Scientist: The target is a DUF433 domain-containing protein: MTITATEYKYVQLDDRNIPIIEGTSMKIVELLTSVKAYGWTPEELLQSYPHLTLSKIYSALAYYLDNQQEIDADIERREKYVKHLEQEAGESPFAARMRDQGLLK

The starting minibinder is: RREAARRLLEEEYPRLREFRIAFPEFVPDVIEIRDALEVGDLGEALEAAEEILEAFRGSDAPPPAVRKVRDVIRREYREERRQ

Co-folded model of the target and the binder:
Amino acid sequence: MTITATEYKYVQLDDRNIPIIEGTSMKIVELLTSVKAYGWTPEELLQSYPHLTLSKIYSALAYYLDNQQEIDADIERREKYVKHLEQEAGESPFAARMRDQGLLK
Amino acid sequence: RREAARRLLEEEYPRLREFRIAFPEFVPDVIEIRDALEVGDLGEALEAAEEILEAFRGSDAPPPAVRKVRDVIRREYREERRQ
């Protein structure tokens, strides 16, 4: 247990200093990815994440906006890591089978 | 059929970009979706998407991006098989 409070009532930092929503294991980055993927409003987010409340969602969004540069940098680091994983994975097992069967060039 | 997979790659697959950032451990499964769509195999793409959702079975909120992409793939797959 190492939960650190922030100035935002419903935003805490976990033992790796990752911002999470109070009372959940949900990272703020998970919420932001849904917003970026679908442009969801807070009320639409609540429909997809019924374990949250509007107060928690708005607090998380306020935290993001006040820490936007840092959080966007973390998202960028995650994106680079994903690209690295995709490069290292190379051809998927499915693609390899299709090439062996002559269904890929 | 080949055009359906191309539309999915252009319009739906990018919706998984943010899911990969949130859950990097599923990158191999997302890659399989991409590779299946690149060769036009909607059945394999659907199976890969459903395997991701199965990993979240029991979750209060399974990943909405993956569910939405799976639904569109399934619709196109079912239409293709009606031939």

Colleague: All structures and effects described here are computed predictions, not measurements.

Scientist: The first step puts serine in place of the binder's Arg1, a loop residue with no stable target contact. How does that change binding?

Colleague: It leaves predicted binding as is, so the starting design remains the baseline. Serine finds no partner either, though binder Glu32 loses contact with target Phe94.

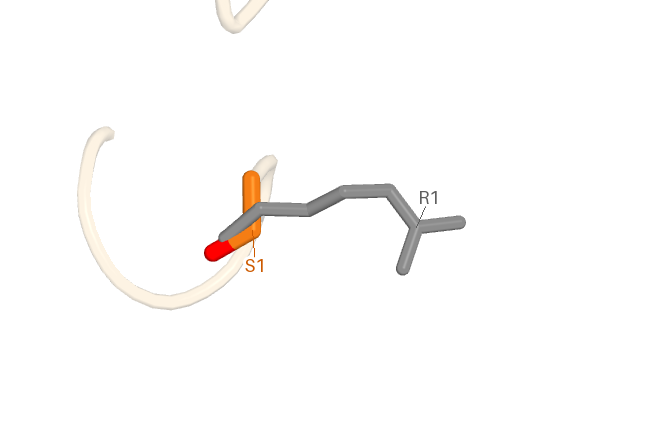
Serine (orange) in place of Arg1 (gray), with the old binder overlaid on the new pose and no target residue (otherwise blue) near enough to draw. In every panel, a dashed line is a polar contact in that particular model; the text goes by what most predictions agree on, which may be fewer bonds.

Scientist: Next come lysine in place of Ile21, tryptophan in place of Ile31, glutamine in place of Ala36 and threonine in place of Asp41. Ile21 rests against target Ile75, Arg78 and Glu79, Ile31 against target Glu86 and Ser92, and the other two against target Phe94. How well does this version bind?

Colleague: Less well, the prediction says, and the edits are dropped. No reliable bound arrangement emerges, so contacts cannot single out a cause.

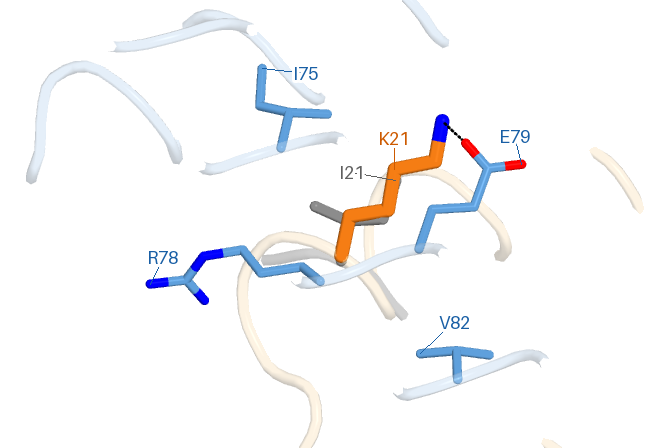
Lysine in place of Ile21, with target Ile75, Arg78, Glu79 and Val82.

Scientist: Would the binder lose grip with serine in place of Glu32, which meets target Phe94 from helix 2?

Colleague: No, its modelled grip stays about the same, and the baseline stands. Serine only grazes target Ser92, Pro93 and Phe94. The glutamate seems dispensable, although contacts also shift elsewhere.

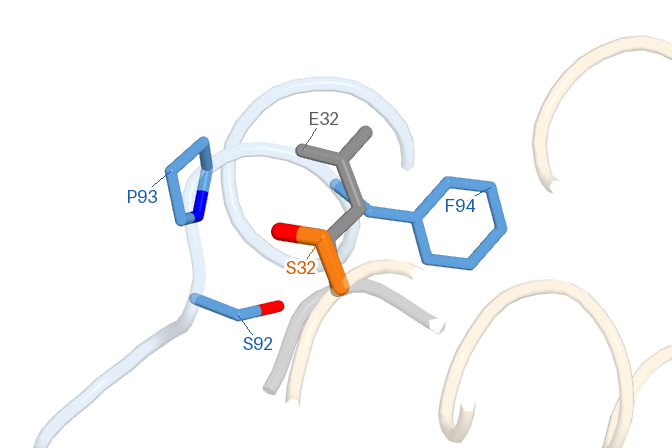
Serine in place of Glu32, with target Ser92, Pro93 and Phe94.

Scientist: Consider tryptophan in place of Arg15, aspartate in place of Ile21, threonine in place of Asp35 and histidine in place of Asp60. Arg15 touches target Tyr38, Ile21 has a backbone hydrogen bond to target Arg78, Asp35 hydrogen-bonds to target Ser92, and Asp60 has no regular partner. Would these disrupt binding?

Colleague: Yes, binding is predicted to suffer, so none is kept. The binder's placement becomes uncertain. A charge at Ile21's packing site may be costly, but that edit isn't isolated.

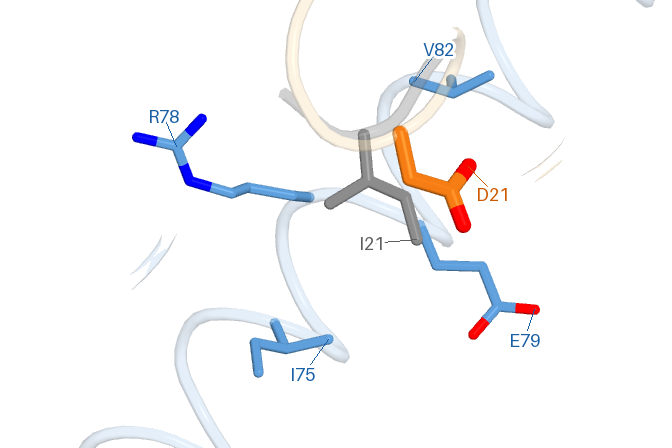
Aspartate in place of Ile21, with target Ile75, Arg78, Glu79 and Val82.

Scientist: Now take arginine in place of Glu18, leucine in place of Arg34, threonine in place of Val39 and tyrosine in place of Lys68. On the target, Glu18 touches Thr33, Lys36 and Ala37; Arg34 brushes Gly90; Val39 meets Phe94 and Leu104; and Lys68 lies against Tyr38 and Trp40. Is this a downgrade?

Colleague: No, essentially a lateral move in the prediction, and the baseline stays. The binder shifts: Arg18 hydrogen-bonds to target Ser34, Leu34 meets target Ser92, Tyr68 meets target Pro50, and Thr39 loses steady contact. Gains may offset losses.

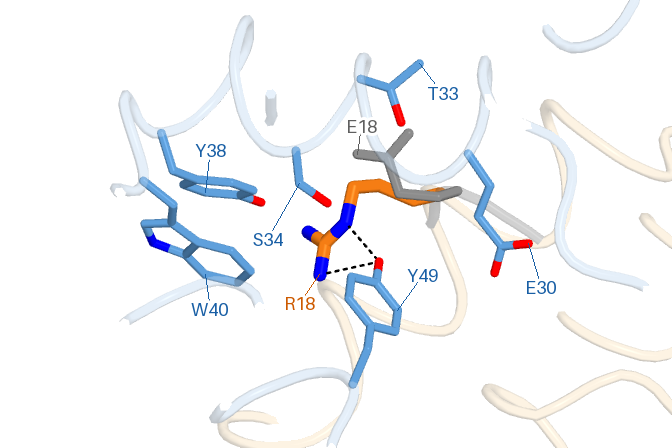
Arginine in place of Glu18, with the old binder overlaid on the new pose, beside target Glu30, Thr33, Ser34, Tyr38, Trp40 and Tyr49.

Scientist: What does lysine in place of Val27 do? That helix 2 valine sits against target Val82 and Leu85.

Colleague: It erodes predicted binding and is discarded. There is no dependable pose to inspect, but a long, charged side chain probably suits this hydrophobic patch poorly.

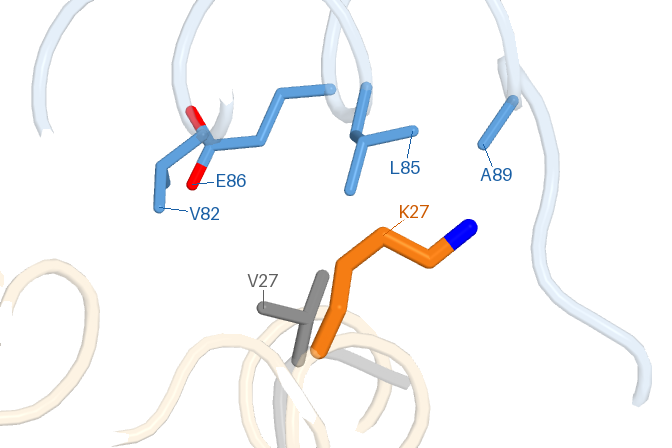
Lysine in place of Val27, with target Val82, Leu85, Glu86 and Ala89.

Scientist: This step has tryptophan in place of Arg15, lysine in place of Glu18, asparagine in place of Phe23 and aspartate in place of Glu32. The old residues' target partners include Tyr38, Lys36, Glu30 and Phe94, respectively. How well does it bind?

Colleague: It is expected to bind less well, so the baseline holds. Its docking is unresolved. Tryptophan at position 15 appears in both this and an earlier unfavorable combination, but the companion edits could be responsible.

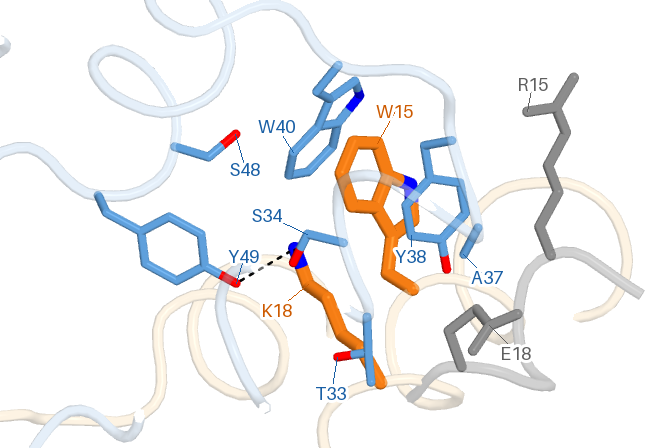
Lysine in place of Glu18 and tryptophan in place of Arg15, with target residues including Thr33, Ala37, Tyr38 and Trp40.

Scientist: Arg20, in binder helix 1, touches target Val82 and forms a salt bridge with target Glu86. Would leucine in its place loosen the grip?

Colleague: No, the predicted grip tightens greatly, and this becomes the baseline. Leu20 keeps the Val82 contact, while binder Arg17 takes over the bridge to Glu86 and binder Glu18 gains one to target Lys36. Leucine plausibly suits the nonpolar valine better, with a neighbor supplying the charge pairing.

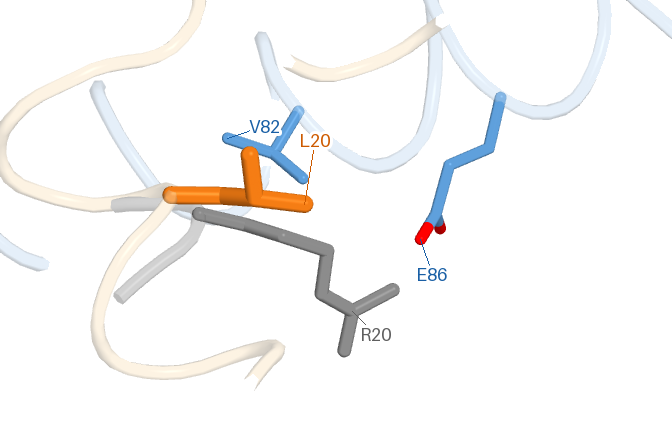
Leucine in place of Arg20, with target Val82 and Glu86.

Scientist: Would serine in place of Ala5, a helix 1 residue with no lasting target contact, disrupt binding?

Colleague: No, computed binding looks undisturbed, and the baseline is unchanged. Serine also lacks a target partner, which likely explains it.

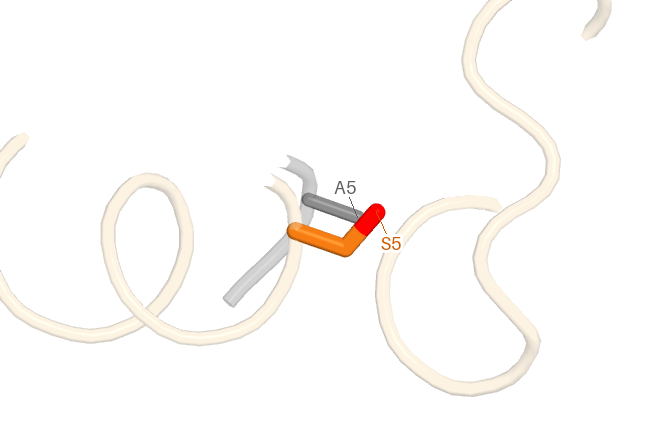
Serine in place of Ala5, with no target residue near enough to draw.

Scientist: Is arginine in place of Ile31 a downgrade? That helix 2 isoleucine leans on target Glu86 and Ser92.

Colleague: Yes, a predicted downgrade, so isoleucine stays. Arginine hydrogen-bonds to the backbone of target Gly90, but the old packing disappears, as does binder Asp35's bond to the backbone of target Ser92. The new bond apparently cannot compensate.

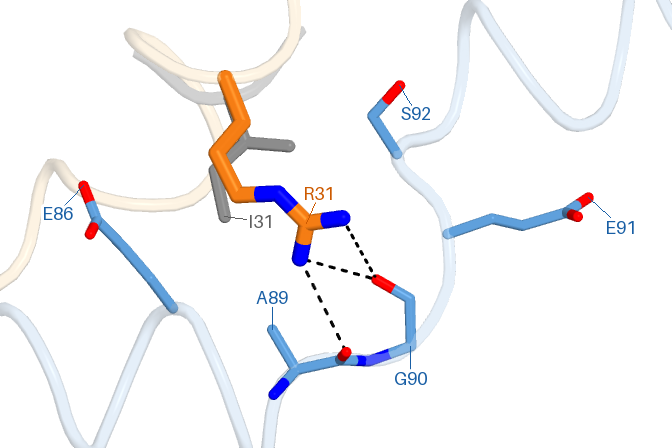
Arginine in place of Ile31, with target Glu86, Ala89, Gly90, Glu91 and Ser92.

Scientist: Next are leucine in place of Ile21, valine in place of Pro24, tyrosine in place of Glu32 and glycine in place of Asp35. On the target, Ile21 now touches Thr33, Arg78 and Glu79; Pro24 meets Tyr81; Glu32 meets Phe94; and Asp35 engages Ser92 and Ala95. How does binding change?

Colleague: Predicted binding erodes sharply, and the set is dropped. Leu21 retains Arg78 and Glu79, Val24 retains Tyr81, and Tyr32 adds target Pro93 and Arg97. Gly35 loses the hydrogen bonds to Ser92 and might loosen helix 2, but no single edit can be blamed.

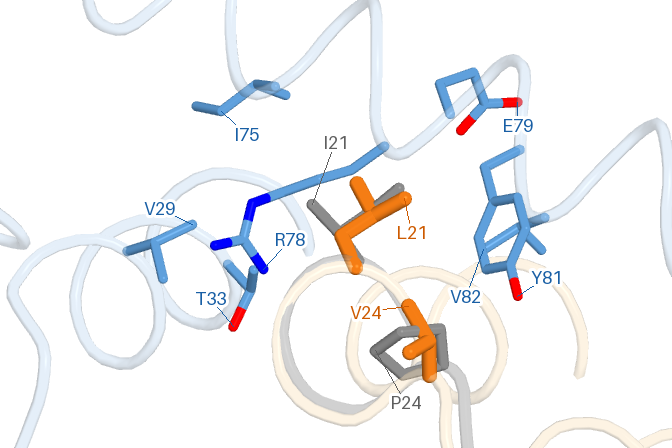
Leucine in place of Ile21 and valine in place of Pro24, with target residues including Thr33, Arg78, Glu79 and Tyr81.

Scientist: Pro64, in binder helix 4, nestles against target Trp40, Ser48 and Tyr49. With glutamate in its place, how well does the design bind?

Colleague: Far less well, by prediction, so proline stays. Glutamate keeps only Ser48. The aromatic pair probably prefers proline's compact, nonpolar ring to a flexible, charged chain.

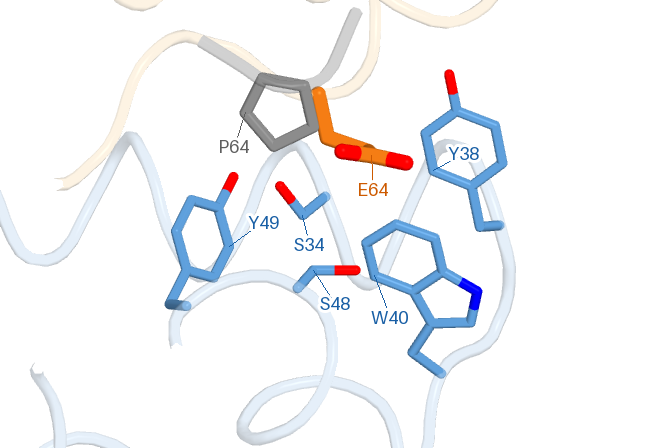
Glutamate in place of Pro64, with target Ser34, Tyr38, Trp40, Ser48 and Tyr49.

Scientist: Take arginine in place of Ala22, tyrosine in place of Pro24, methionine in place of Val39 and phenylalanine in place of Glu44. Ala22 touches target Glu30, Pro24 target Tyr81, and the other two share target Phe94. Would the binder lose grip?

Colleague: Yes, its modelled grip loosens greatly, and none is adopted. No trustworthy pose results. Every replacement is larger, so crowding is possible, though unproven.

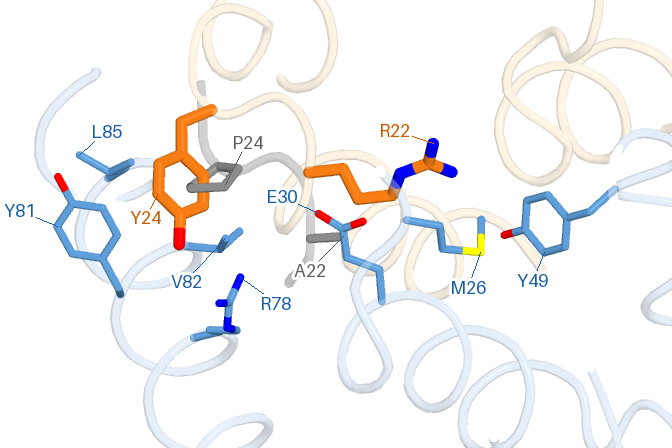
Tyrosine in place of Pro24 and arginine in place of Ala22, with target residues including Glu30, Arg78 and Tyr81.

Scientist: Would glutamine in place of Arg67 disrupt binding? That helix 4 arginine only skims target Ser48.

Colleague: Yes, predicted binding weakens, so arginine remains. Glutamine has no steady partner, binder Ala61 loses target Tyr49, and binder Glu18 loses its salt bridge. Arginine's faint contact alone doesn't explain the decline.

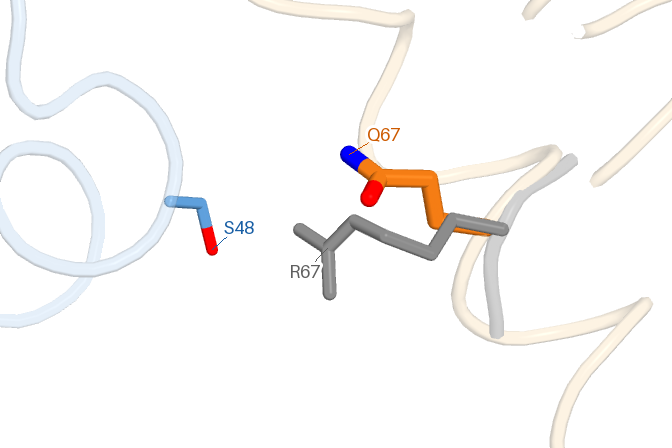
Glutamine in place of Arg67, with target Ser48.

Scientist: Glu18, in binder helix 1, touches target Ala37, forms a salt bridge with target Lys36 and lies near target Glu79. Is leucine in its place a downgrade?

Colleague: No, a predicted upgrade, and it joins Leu20 in the baseline. Leucine still rests against Lys36 and Ala37, and binder Ile21 regains target Ile75. Removing repulsion from Glu79 while preserving the packing may outweigh the lost bridge.

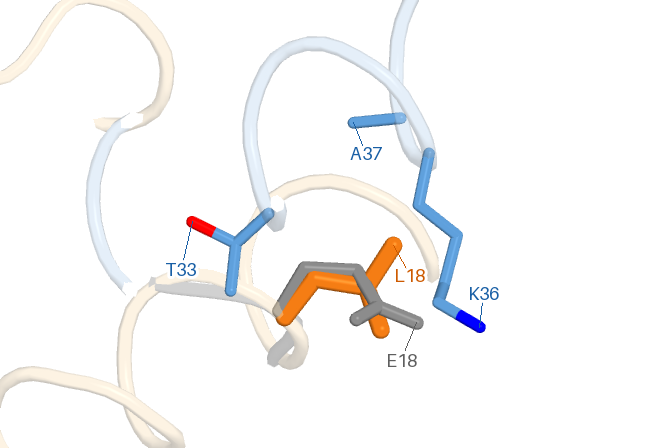
Leucine in place of Glu18, with target Thr33, Lys36 and Ala37.

Scientist: Now come leucine in place of Asp35, glycine in place of Ala36, asparagine in place of Glu44 and leucine in place of Ala65. Asp35 hydrogen-bonds to target Ser92, Ala36 and Glu44 touch target Phe94, Glu44 also pairs with target Arg97, and Ala65 grazes target Tyr38. What happens to binding?

Colleague: The set boosts predicted binding and is carried forward. Leu35 lies against target Phe94, Ala95 and Leu104, and Leu65 against target Thr33 and Tyr38. Asn44 keeps Phe94 without the salt bridge, while Gly36 hardly reaches it. Added hydrophobic packing may explain the gain, but the credit belongs to the group.

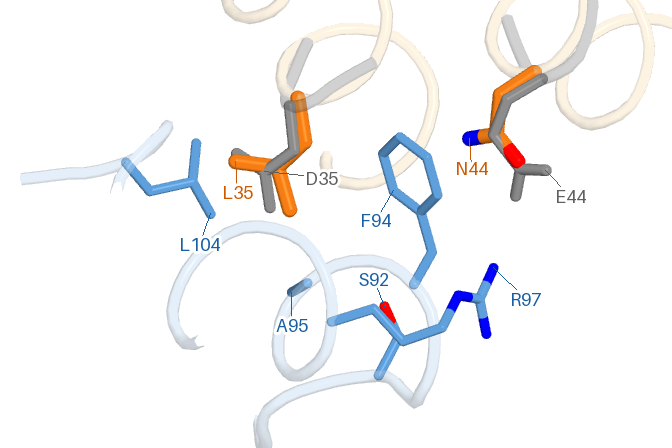
Leucine in place of Asp35 and asparagine in place of Glu44, with target Ser92, Phe94, Ala95, Arg97 and Leu104.

Scientist: Which design is best overall?

Colleague: The one carrying Leu18, Leu20, Leu35, Gly36, Asn44 and Leu65. Its interface is confidently modelled, and it is predicted to bind far better than the start: RREAARRLLEEEYPRLRLFLIAFPEFVPDVIEIRLGLEVGDLGNALEAAEEILEAFRGSDAPPPLVRKVRDVIRREYREERRQ

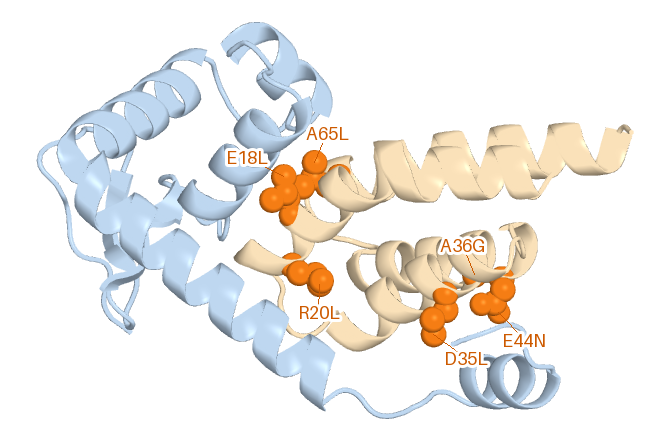
The final complex, with the target pale blue, the binder pale orange and side chains that differ from the start as orange spheres.

Scientist: What does this target want from a binder?

Colleague: The predictions favor nonpolar side chains of modest size. Single edits support Leu20 against target Val82, Leu18 against target Lys36 and Ala37, Val27 against target Leu85, Ile31 against target Glu86, and Pro64 against target Trp40 and Tyr49. Leu35 beside target Phe94, Leu65 beside target Tyr38, and Ile21 beside target Arg78 have support only from combinations.

Polar contacts accompany that packing: binder Arg17 pairs with target Glu86, and binder Arg67, favored over glutamine, ends up hydrogen-bonded to target Ser48. The predictions argue against charged replacements at binder positions 27, 31 and 64 and, more tentatively, against charge at 21 or added bulk at 22 and 24.